# Side-chain replacements in an antibody Fv against Immunity protein 51

This site on bacterial Immunity protein 51 sets acidic side chains among aromatic and aliphatic ones. A binder must cover the nonpolar surface while compensating any carboxylates it removes from water.

Target sequence: MDYKNINKRIAPFTLLVFDEDPQKVRGSLIYYPDGEYRQEVFDTREDEGVEGNGYDWASLALVFLEEKMPELSDAIDFDPEGSMFCAYSSNVDALARFALGLKEFCDDIDTMKDLFSRAELD

Starting Fv: VH: QVQLQQSGPRLVRPSQTLSLTCAISGDSISNTNARWSWIRQSPSRGLEWLGRTYYSSKWWNDYAVSVKSRITVNPDTSRNQFTLQLNSVTPEDTALYYCARLFRDPVFSYLDYWGQGTLVTVSS VL: QSALTQPASVSGSPGQSITISCTGTSSDVGRYPFVSWYQQHPDKAPKVLLYDVDSRPSGVSSRFSGSKSGNTASLTISGLQAEDQADYHCSSRTIRIPAVFGGGTKLTVL

Modelled complex:
């Protein structure tokens, strides 16, 4: 699939593909939280210190992966920071499927809130 | 070649603040691929990550849960250095303290440069 | 307590191969490929040997190799030399903690 076309469909997430060495093709799915996009989901746990930062997005994305796309669990790794949500894979096709699924999930705020209520914040 | 040079007091009394400084040469503290970290080592707990500061559109901090209520890590861009402050210390905070650079790109990270270490004793 | 479990000590003779284990959980070693190994000689800072399970930084001997299976990562040192006598630390991460460490393993070369 054309990854440029995928990027149009998954905003605000961005899929980056590193294919300069065909033996070491890799991908990253990134998002820099802006305090606005789906912030109401993270605000449901503000009293626990949740800010909607990259760690919080990764905790939510992990619950989504495990509950809704468990077949991708072996292919998708998270490497977040406070400033950035990041998912990584050497299987770019799996990462693209995850990105499309995550975006569709984020279009359903009630489901996001439900899954986030089960996210571990440790 | 990146080098991290530590400085600060080695003896701190209980309930006081432990303060250490890490000076950076061969890299900029504003390097967006760097995470400027503090790690301590004790015989009973081994190596323990404490926290970091880094620049990504603004300055960020990440702290270990075990010390989050007591720790501050601050950048000083004019001096190309960063500091550790750990408040309300007890003898349990006695350890060898290291600063280190975590090099990060989109697909991997590891602690590639470490300071020389500072043994801090918390004792009355 | 260390987040990751390592044997307290291992020993070997020059020329032999030894393996040091690092056991975590499905929330760290078992979940992520971000396993690193650090060598620490007495009174020295740790030095990275491996990252991402089995990748060697420039200047690190190919005698050091790594692997991972399930929740356990392993460091193998082949062709053991006297200067390999040191402490060895494994590191991984959780979703929210960028570095968790093992308790360290003292390697003695006999």
């Amino acid at each position: 699939m054309d990854y440029k076309n995928i990027n149009k469909r998954i905003a605000p997430f961005t899929l980056l593909v590193f294919d300069e060495d065909p033996q070491k093709v890799r991908g990253s799915l990134i998002y820099y939280p802006d305090g606005e996009y789906r912030q109401e989901v993270f605000d449901t746990r503000e009293d626990e210190g949740v800010e909607g930062n990259g760690y919080d997005w990764a905790s939510l994305a992990l619950v989504f992966l495990e509950e809704k796309m468990p077949e991708l669990s072996d292919a998708i790794d998270f490497d977040p920071e406070g400033s950035m949500f990041c998912a990584y894979s050497s299987n770019v096709d799996a990462l693209a499927r995850f990105a499309l699924g995550l975006k569709e999930f984020c279009d359903d705020i009630d489901t996001m809130k439900d899954l986030f209520s089960r996210a571990e914040l440790d | 070649q990146v080098q991290l040079q530590q400085s600060g007091p080695r003896l701190v009394r209980p309930s006081q603040t432990l303060s250490l400084t890490c000076a950076i040469s061969g890299d900029s503290i504003s390097n967006t691929n760097a995470r400027w970290s503090w790690i301590r080592q004790s015989p009973s707990r081994g190596l323990e990550w404490l926290g970091r500061t880094y620049y990504s559109s603004k300055w960020w901090n990440d702290y270990a849960v075990s010390v989050k209520s007591r720790i501050t890590v601050n950048p000083d861009t004019s001096r190309n250095q960063f500091t550790l402050q750990l408040n309300s210390v007890t003898p349990e905070d006695t350890a060898l303290y290291y600063c280190a650079r975590l090099f990060r790109d989109p697909v991997f990270s590891y602690l590639d440069y470490w300071g020389q270490g500072t043994l801090v004793t918390v004792s009355s | 307590q260390s987040a990751l479990t390592q044997p307290a000590s291992v020993s070997g003779s020059p020329g032999q191969s030894i393996t040091i284990s690092c056991t975590g959980t499905s929330s760290d070693v078992g979940r992520y490929p971000f396993v690193s190994w650090y060598q620490q000689h007495p009174d020295k800072a740790p030095k990275v040997l491996l990252y991402d399970v089995d990748s060697r930084p420039s200047g690190v001997s190919s005698r050091f190799s790594g692997s991972k299976s399930g929740n356990t990562a392993s460091l193998t040192i082949s062709g053991l030399q006297a200067e390999d006598q040191a402490d060895y630390h494994c590191s991984s991460r959780t979703i929210r903690i960028p570095a968790v460490f093992g308790g360290g393993t003292k390697l003695t070369v006999l």

Nothing here has been assayed: structures and effects on binding are all model predictions. Numbering is sequential along each chain. Antibody residues are labelled heavy or light, and unlabelled residues belong to the target. Each mutant is made from and compared with the reference, the best design so far.

## 1. Heavy positions 35, 56 and 104

With heavy R35N + S56P + R104K, the modelled interface deteriorates sharply. In the reference, both arginines form salt bridges with Glu81, heavy Arg104 also pairs with Asp79, and heavy Ser56 only grazes the target. The mutant cannot be placed reliably. Weakened charge pairing is a plausible cause, although the three replacements are not separated here.

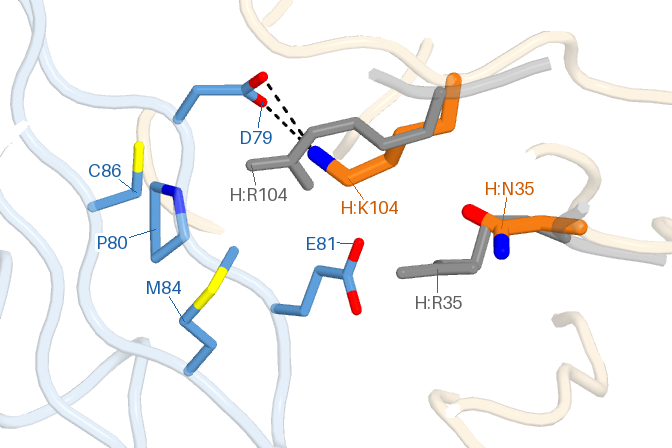
Heavy R104K and R35N near Asp79 and Glu81, with old side chains gray, new ones orange and target residues blue. In every panel, a dashed line is a polar contact in that particular model; the text goes by what most predictions agree on, which may be fewer bonds.

## 2. Heavy positions 107 and 109, light position 34

Heavy V107E + heavy S109N + light F34T leaves the modelled interface about level and is not retained. Heavy Glu107 exchanges packing against Arg26 and Tyr88 for a salt bridge to Arg26, while heavy Asn109 just brushes Asp79. Light Thr34 loses the phenylalanine's contacts with Asp79 and Tyr88. The new charge pair may offset the lost packing.

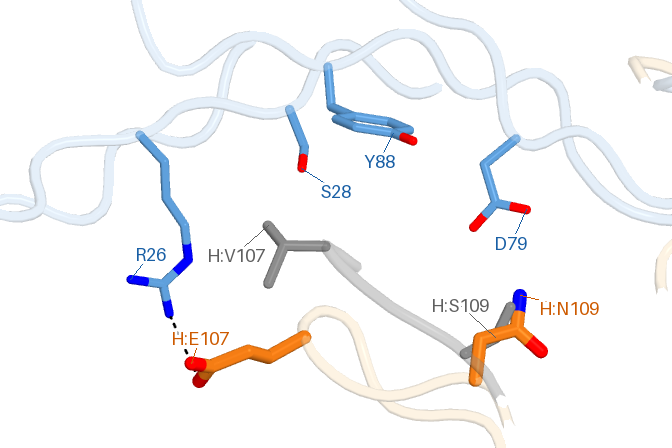
Heavy V107E and S109N with Arg26, Ser28, Asp79 and Tyr88.

## 3. Heavy position 60

Heavy W60L makes the modelled interface deteriorate. The CDR-H2 tryptophan lies against Gly82 and Ser83, and leucine yields no dependable pose. A broad, flat ring probably covers these small loop residues better than a branched side chain.

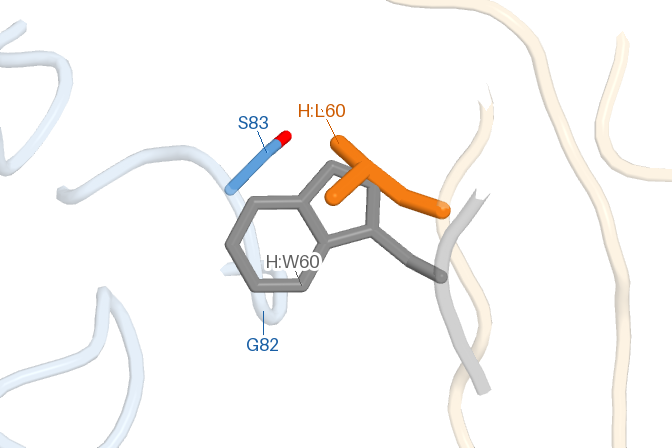
Heavy W60L beside Gly82 and Ser83.

## 4. Heavy position 54

After heavy Y54L, the modelled interface is no better or worse, so the reference stands. The tyrosine rests on Glu81 and Ser83 and hydrogen-bonds to the backbone of Gly82 and Ser83, whereas leucine scarcely reaches this loop. Gains elsewhere, including a salt bridge from light Asp52 to Lys24, may compensate.

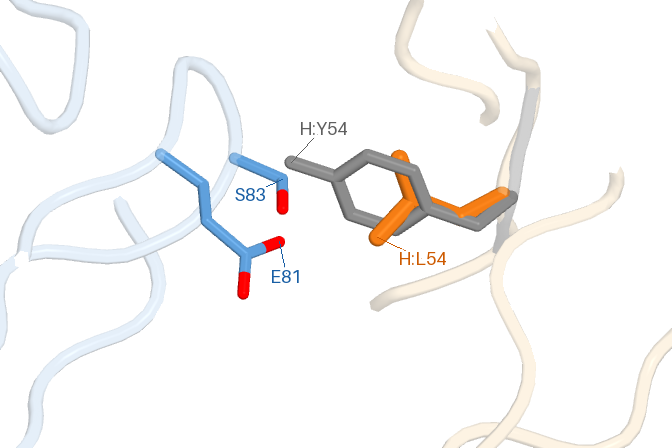
Heavy Y54L near Glu81 and Ser83, with the old binder superposed on the new pose.

## 5. Light position 96

The modelled interface deteriorates with light R96H. This CDR-L3 arginine pairs with Asp56, hydrogen-bonds to Ser59 and the Tyr55 backbone, and lies along Tyr55, Leu121 and Asp122. Histidine, shorter and mostly neutral, is unlikely to reproduce that network, though the mutant's pose is too uncertain to tell.

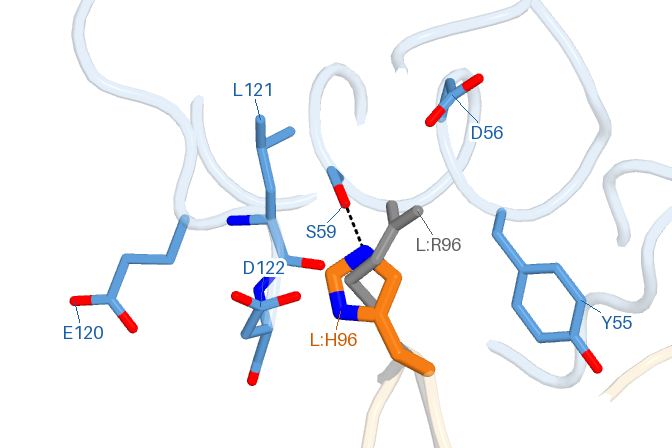
Light R96H among Tyr55, Asp56, Ser59 and Asp122.

## 6. Heavy position 106

With heavy P106L, the modelled interface improves greatly, and this mutant becomes the reference. The CDR-H3 residue keeps its backbone hydrogen bond to Ser28 but moves its packing from Phe18 to Met84. Neighbouring heavy Val107 leaves Arg26 and Tyr88 and sits against Phe18. Leucine's longer nonpolar reach, or a backbone freed from the proline ring, may let the loop fit better.

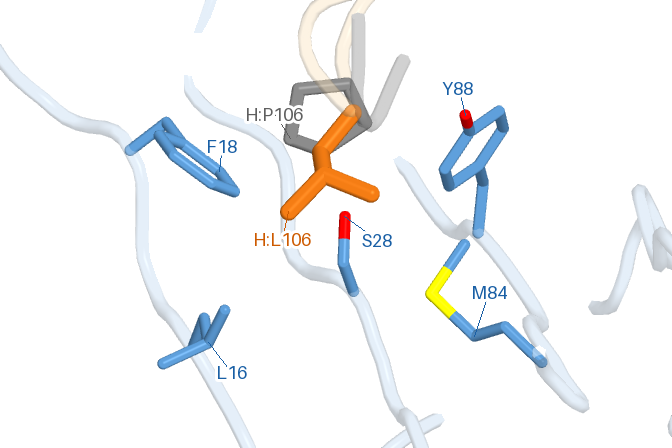
Heavy P106L with Leu16, Phe18, Ser28 and Met84.

## 7. Heavy positions 60 and 107, light position 96

Under heavy W60L + heavy V107L + light R96E, the modelled interface deteriorates severely. No trustworthy pose remains to show what becomes of the old contacts, including those with Gly82, Phe18 and Asp56, respectively. Light Glu96 could repel Asp56, but heavy W60L is already harmful alone in mutant 3, so the blame cannot be apportioned.

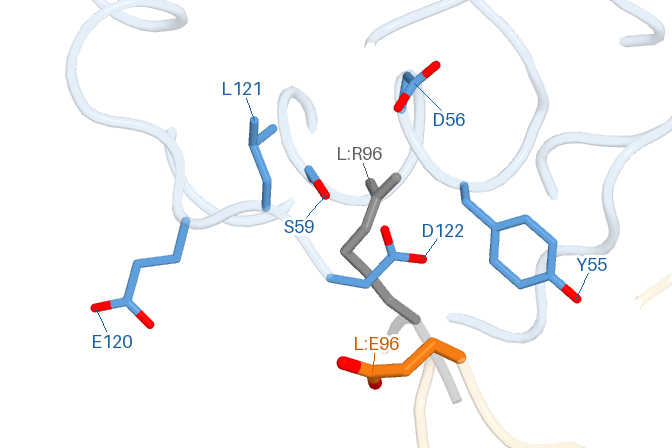
Light R96E near Tyr55, Asp56, Glu120 and Asp122.

## 8. Heavy position 35

Heavy R35N alone causes the modelled interface to deteriorate steeply. The CDR-H1 arginine forms a salt bridge with Glu81, which short, neutral asparagine cannot supply, and the mutant has no reliable placement. This pairing appears central, and its loss may help explain mutant 1.

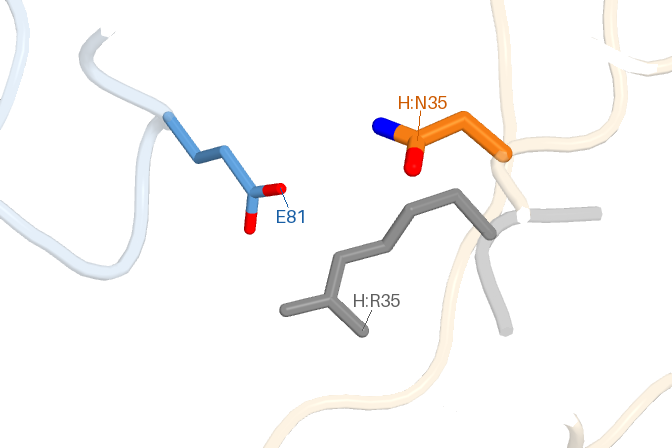
Heavy R35N opposite Glu81.

## 9. Light positions 33, 34 and 55

Light P33F + F34P + S55T improves the modelled interface, and all three replacements enter the reference. Where proline touched Asp77, light Phe33 now packs against Leu62 and Phe78 and hydrogen-bonds to Asp77 through its own backbone. Light Pro34 preserves contact with Asp77, Asp79 and Tyr88, and light Thr55 newly reaches Lys24. Elsewhere, light Arg31 gains a salt bridge to Asp74. Better nonpolar coverage by CDR-L1 is a reasonable explanation, but no replacement is tested alone.

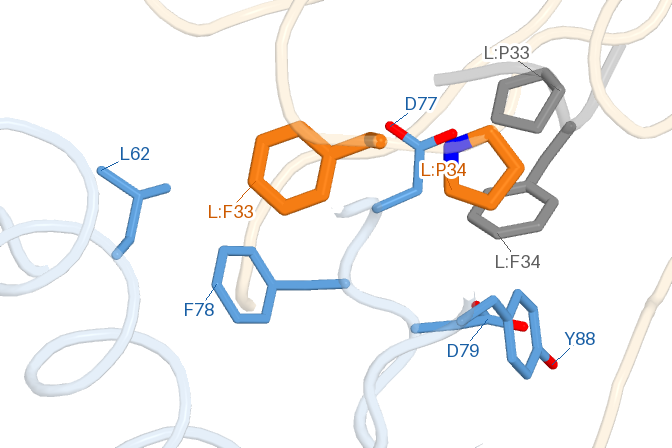
Light F34P and P33F with Leu62, Asp77, Phe78 and Tyr88.

## 10. Light position 94

On introducing light T94S, the modelled interface deteriorates. Threonine hydrogen-bonds to Asp122, whereas serine holds no lasting contact, and light Tyr32 also loses packing against Leu62, Leu65 and Ser73. Since serine retains a hydroxyl, the cause may be altered loop positioning.

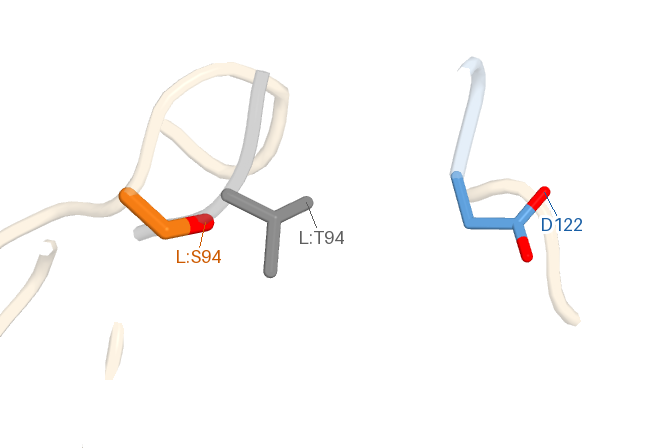
Light T94S beside Asp122.

## 11. Heavy position 107

Heavy V107F brings a large deterioration in the modelled interface. Phenylalanine keeps valine's contacts with Phe18 and Arg26 and adds Gly27 and Ser28. However, heavy Ser109 loses its hydrogen bond to Asp79, and heavy Asp62 approaches the like-charged Glu81. The bulky ring may shift the antibody, so that extra local contact comes at a wider cost.

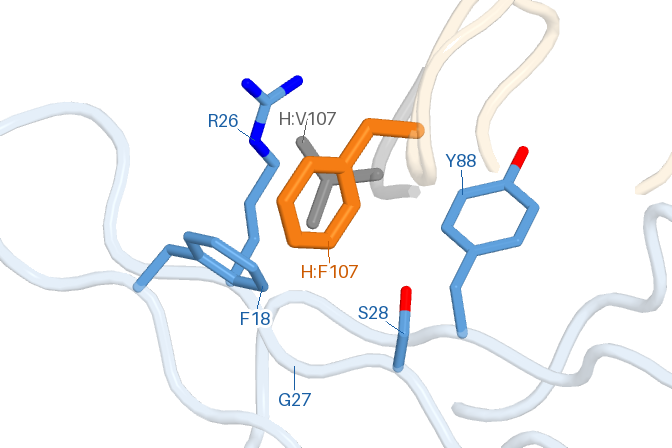
Heavy V107F with Phe18, Arg26, Gly27 and Ser28.

## 12. Heavy position 31, light positions 32 and 94

With heavy N31S + light Y32R + light T94A, the modelled interface holds steady, and the reference is kept. Heavy position 31 has no stable contact before or after. Light Arg32 gives up some of tyrosine's packing for a salt bridge to Glu66, preserving the backbone bond to Phe78. Light Ala94 loses the hydrogen bond to Asp122, but the backbone of light Ile95 gains one, which may explain the contrast with mutant 10.

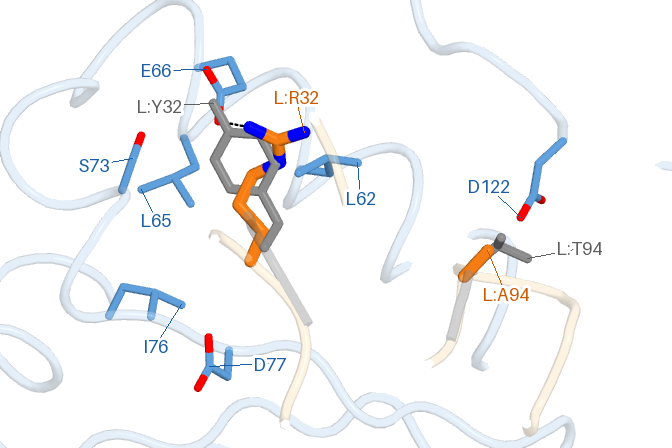
Light Y32R and T94A with Leu62, Glu66 and Asp122.

## 13. Heavy position 52

The modelled interface deteriorates with heavy R52N. The CDR-H2 arginine links Tyr55, by a hydrogen bond, and Glu81, by a salt bridge; asparagine holds neither. Mutants 4 and 12 each lose one link without net harm, so the cost may come from losing both, or from the accompanying loss of light-chain salt bridges to Asp74 and Asp77.

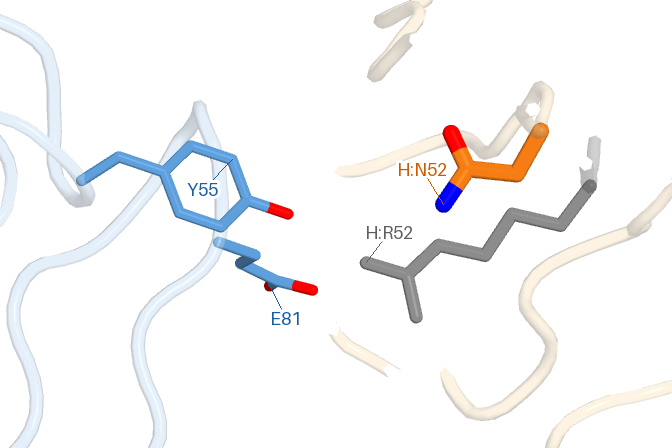
Heavy R52N with Tyr55 and Glu81.

## 14. Light position 96

Light R96H, made in the present reference, leaves the modelled interface essentially level and is not adopted. Histidine loses the bonds to Asp56, Ser59 and Leu121, but stays against Tyr55 and adds a side-chain hydrogen bond to Asp122. The difference from mutant 5 suggests that the intervening replacements reduce dependence on this arginine.

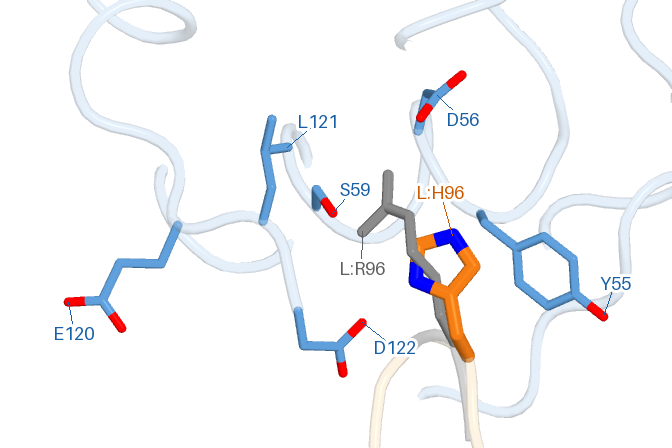
Light R96H with Tyr55, Asp56, Leu121 and Asp122.

## What the predictions favor

The best design is mutant 9, carrying heavy P106L + light P33F + light F34P + light S55T. Its interface is confidently modelled and greatly improved over the start.

Final Fv: VH: QVQLQQSGPRLVRPSQTLSLTCAISGDSISNTNARWSWIRQSPSRGLEWLGRTYYSSKWWNDYAVSVKSRITVNPDTSRNQFTLQLNSVTPEDTALYYCARLFRDLVFSYLDYWGQGTLVTVSS VL: QSALTQPASVSGSPGQSITISCTGTSSDVGRYFPVSWYQQHPDKAPKVLLYDVDTRPSGVSSRFSGSKSGNTASLTISGLQAEDQADYHCSSRTIRIPAVFGGGTKLTVL

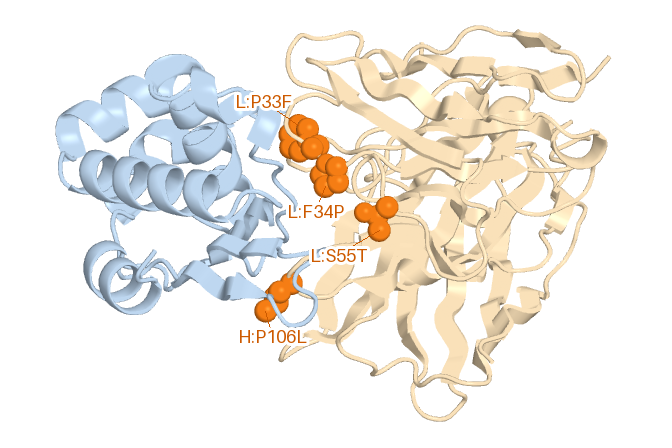
The final complex, with the target pale blue, the binder pale orange and side chains that differ from the start as orange spheres.

The predictions favor arginines around Asp79 and Glu81, most clearly at heavy 35 and also at heavy 52. Heavy Arg104 and light Arg93 join this network but are not tested singly. Packing is best served by tryptophan at heavy 60, leucine at heavy 106, and light Phe33, Pro34 and Thr55 taken together. Threonine is preferred to serine at light 94. Arginine is the safer choice at light 96, where tolerance of histidine depends on the background, while heavy 54 accepts leucine in the starting design.

The changes to avoid are short, neutral residues in place of the arginines facing Glu81, a bulky ring at heavy 107 and, less certainly, negative charge beside Asp56.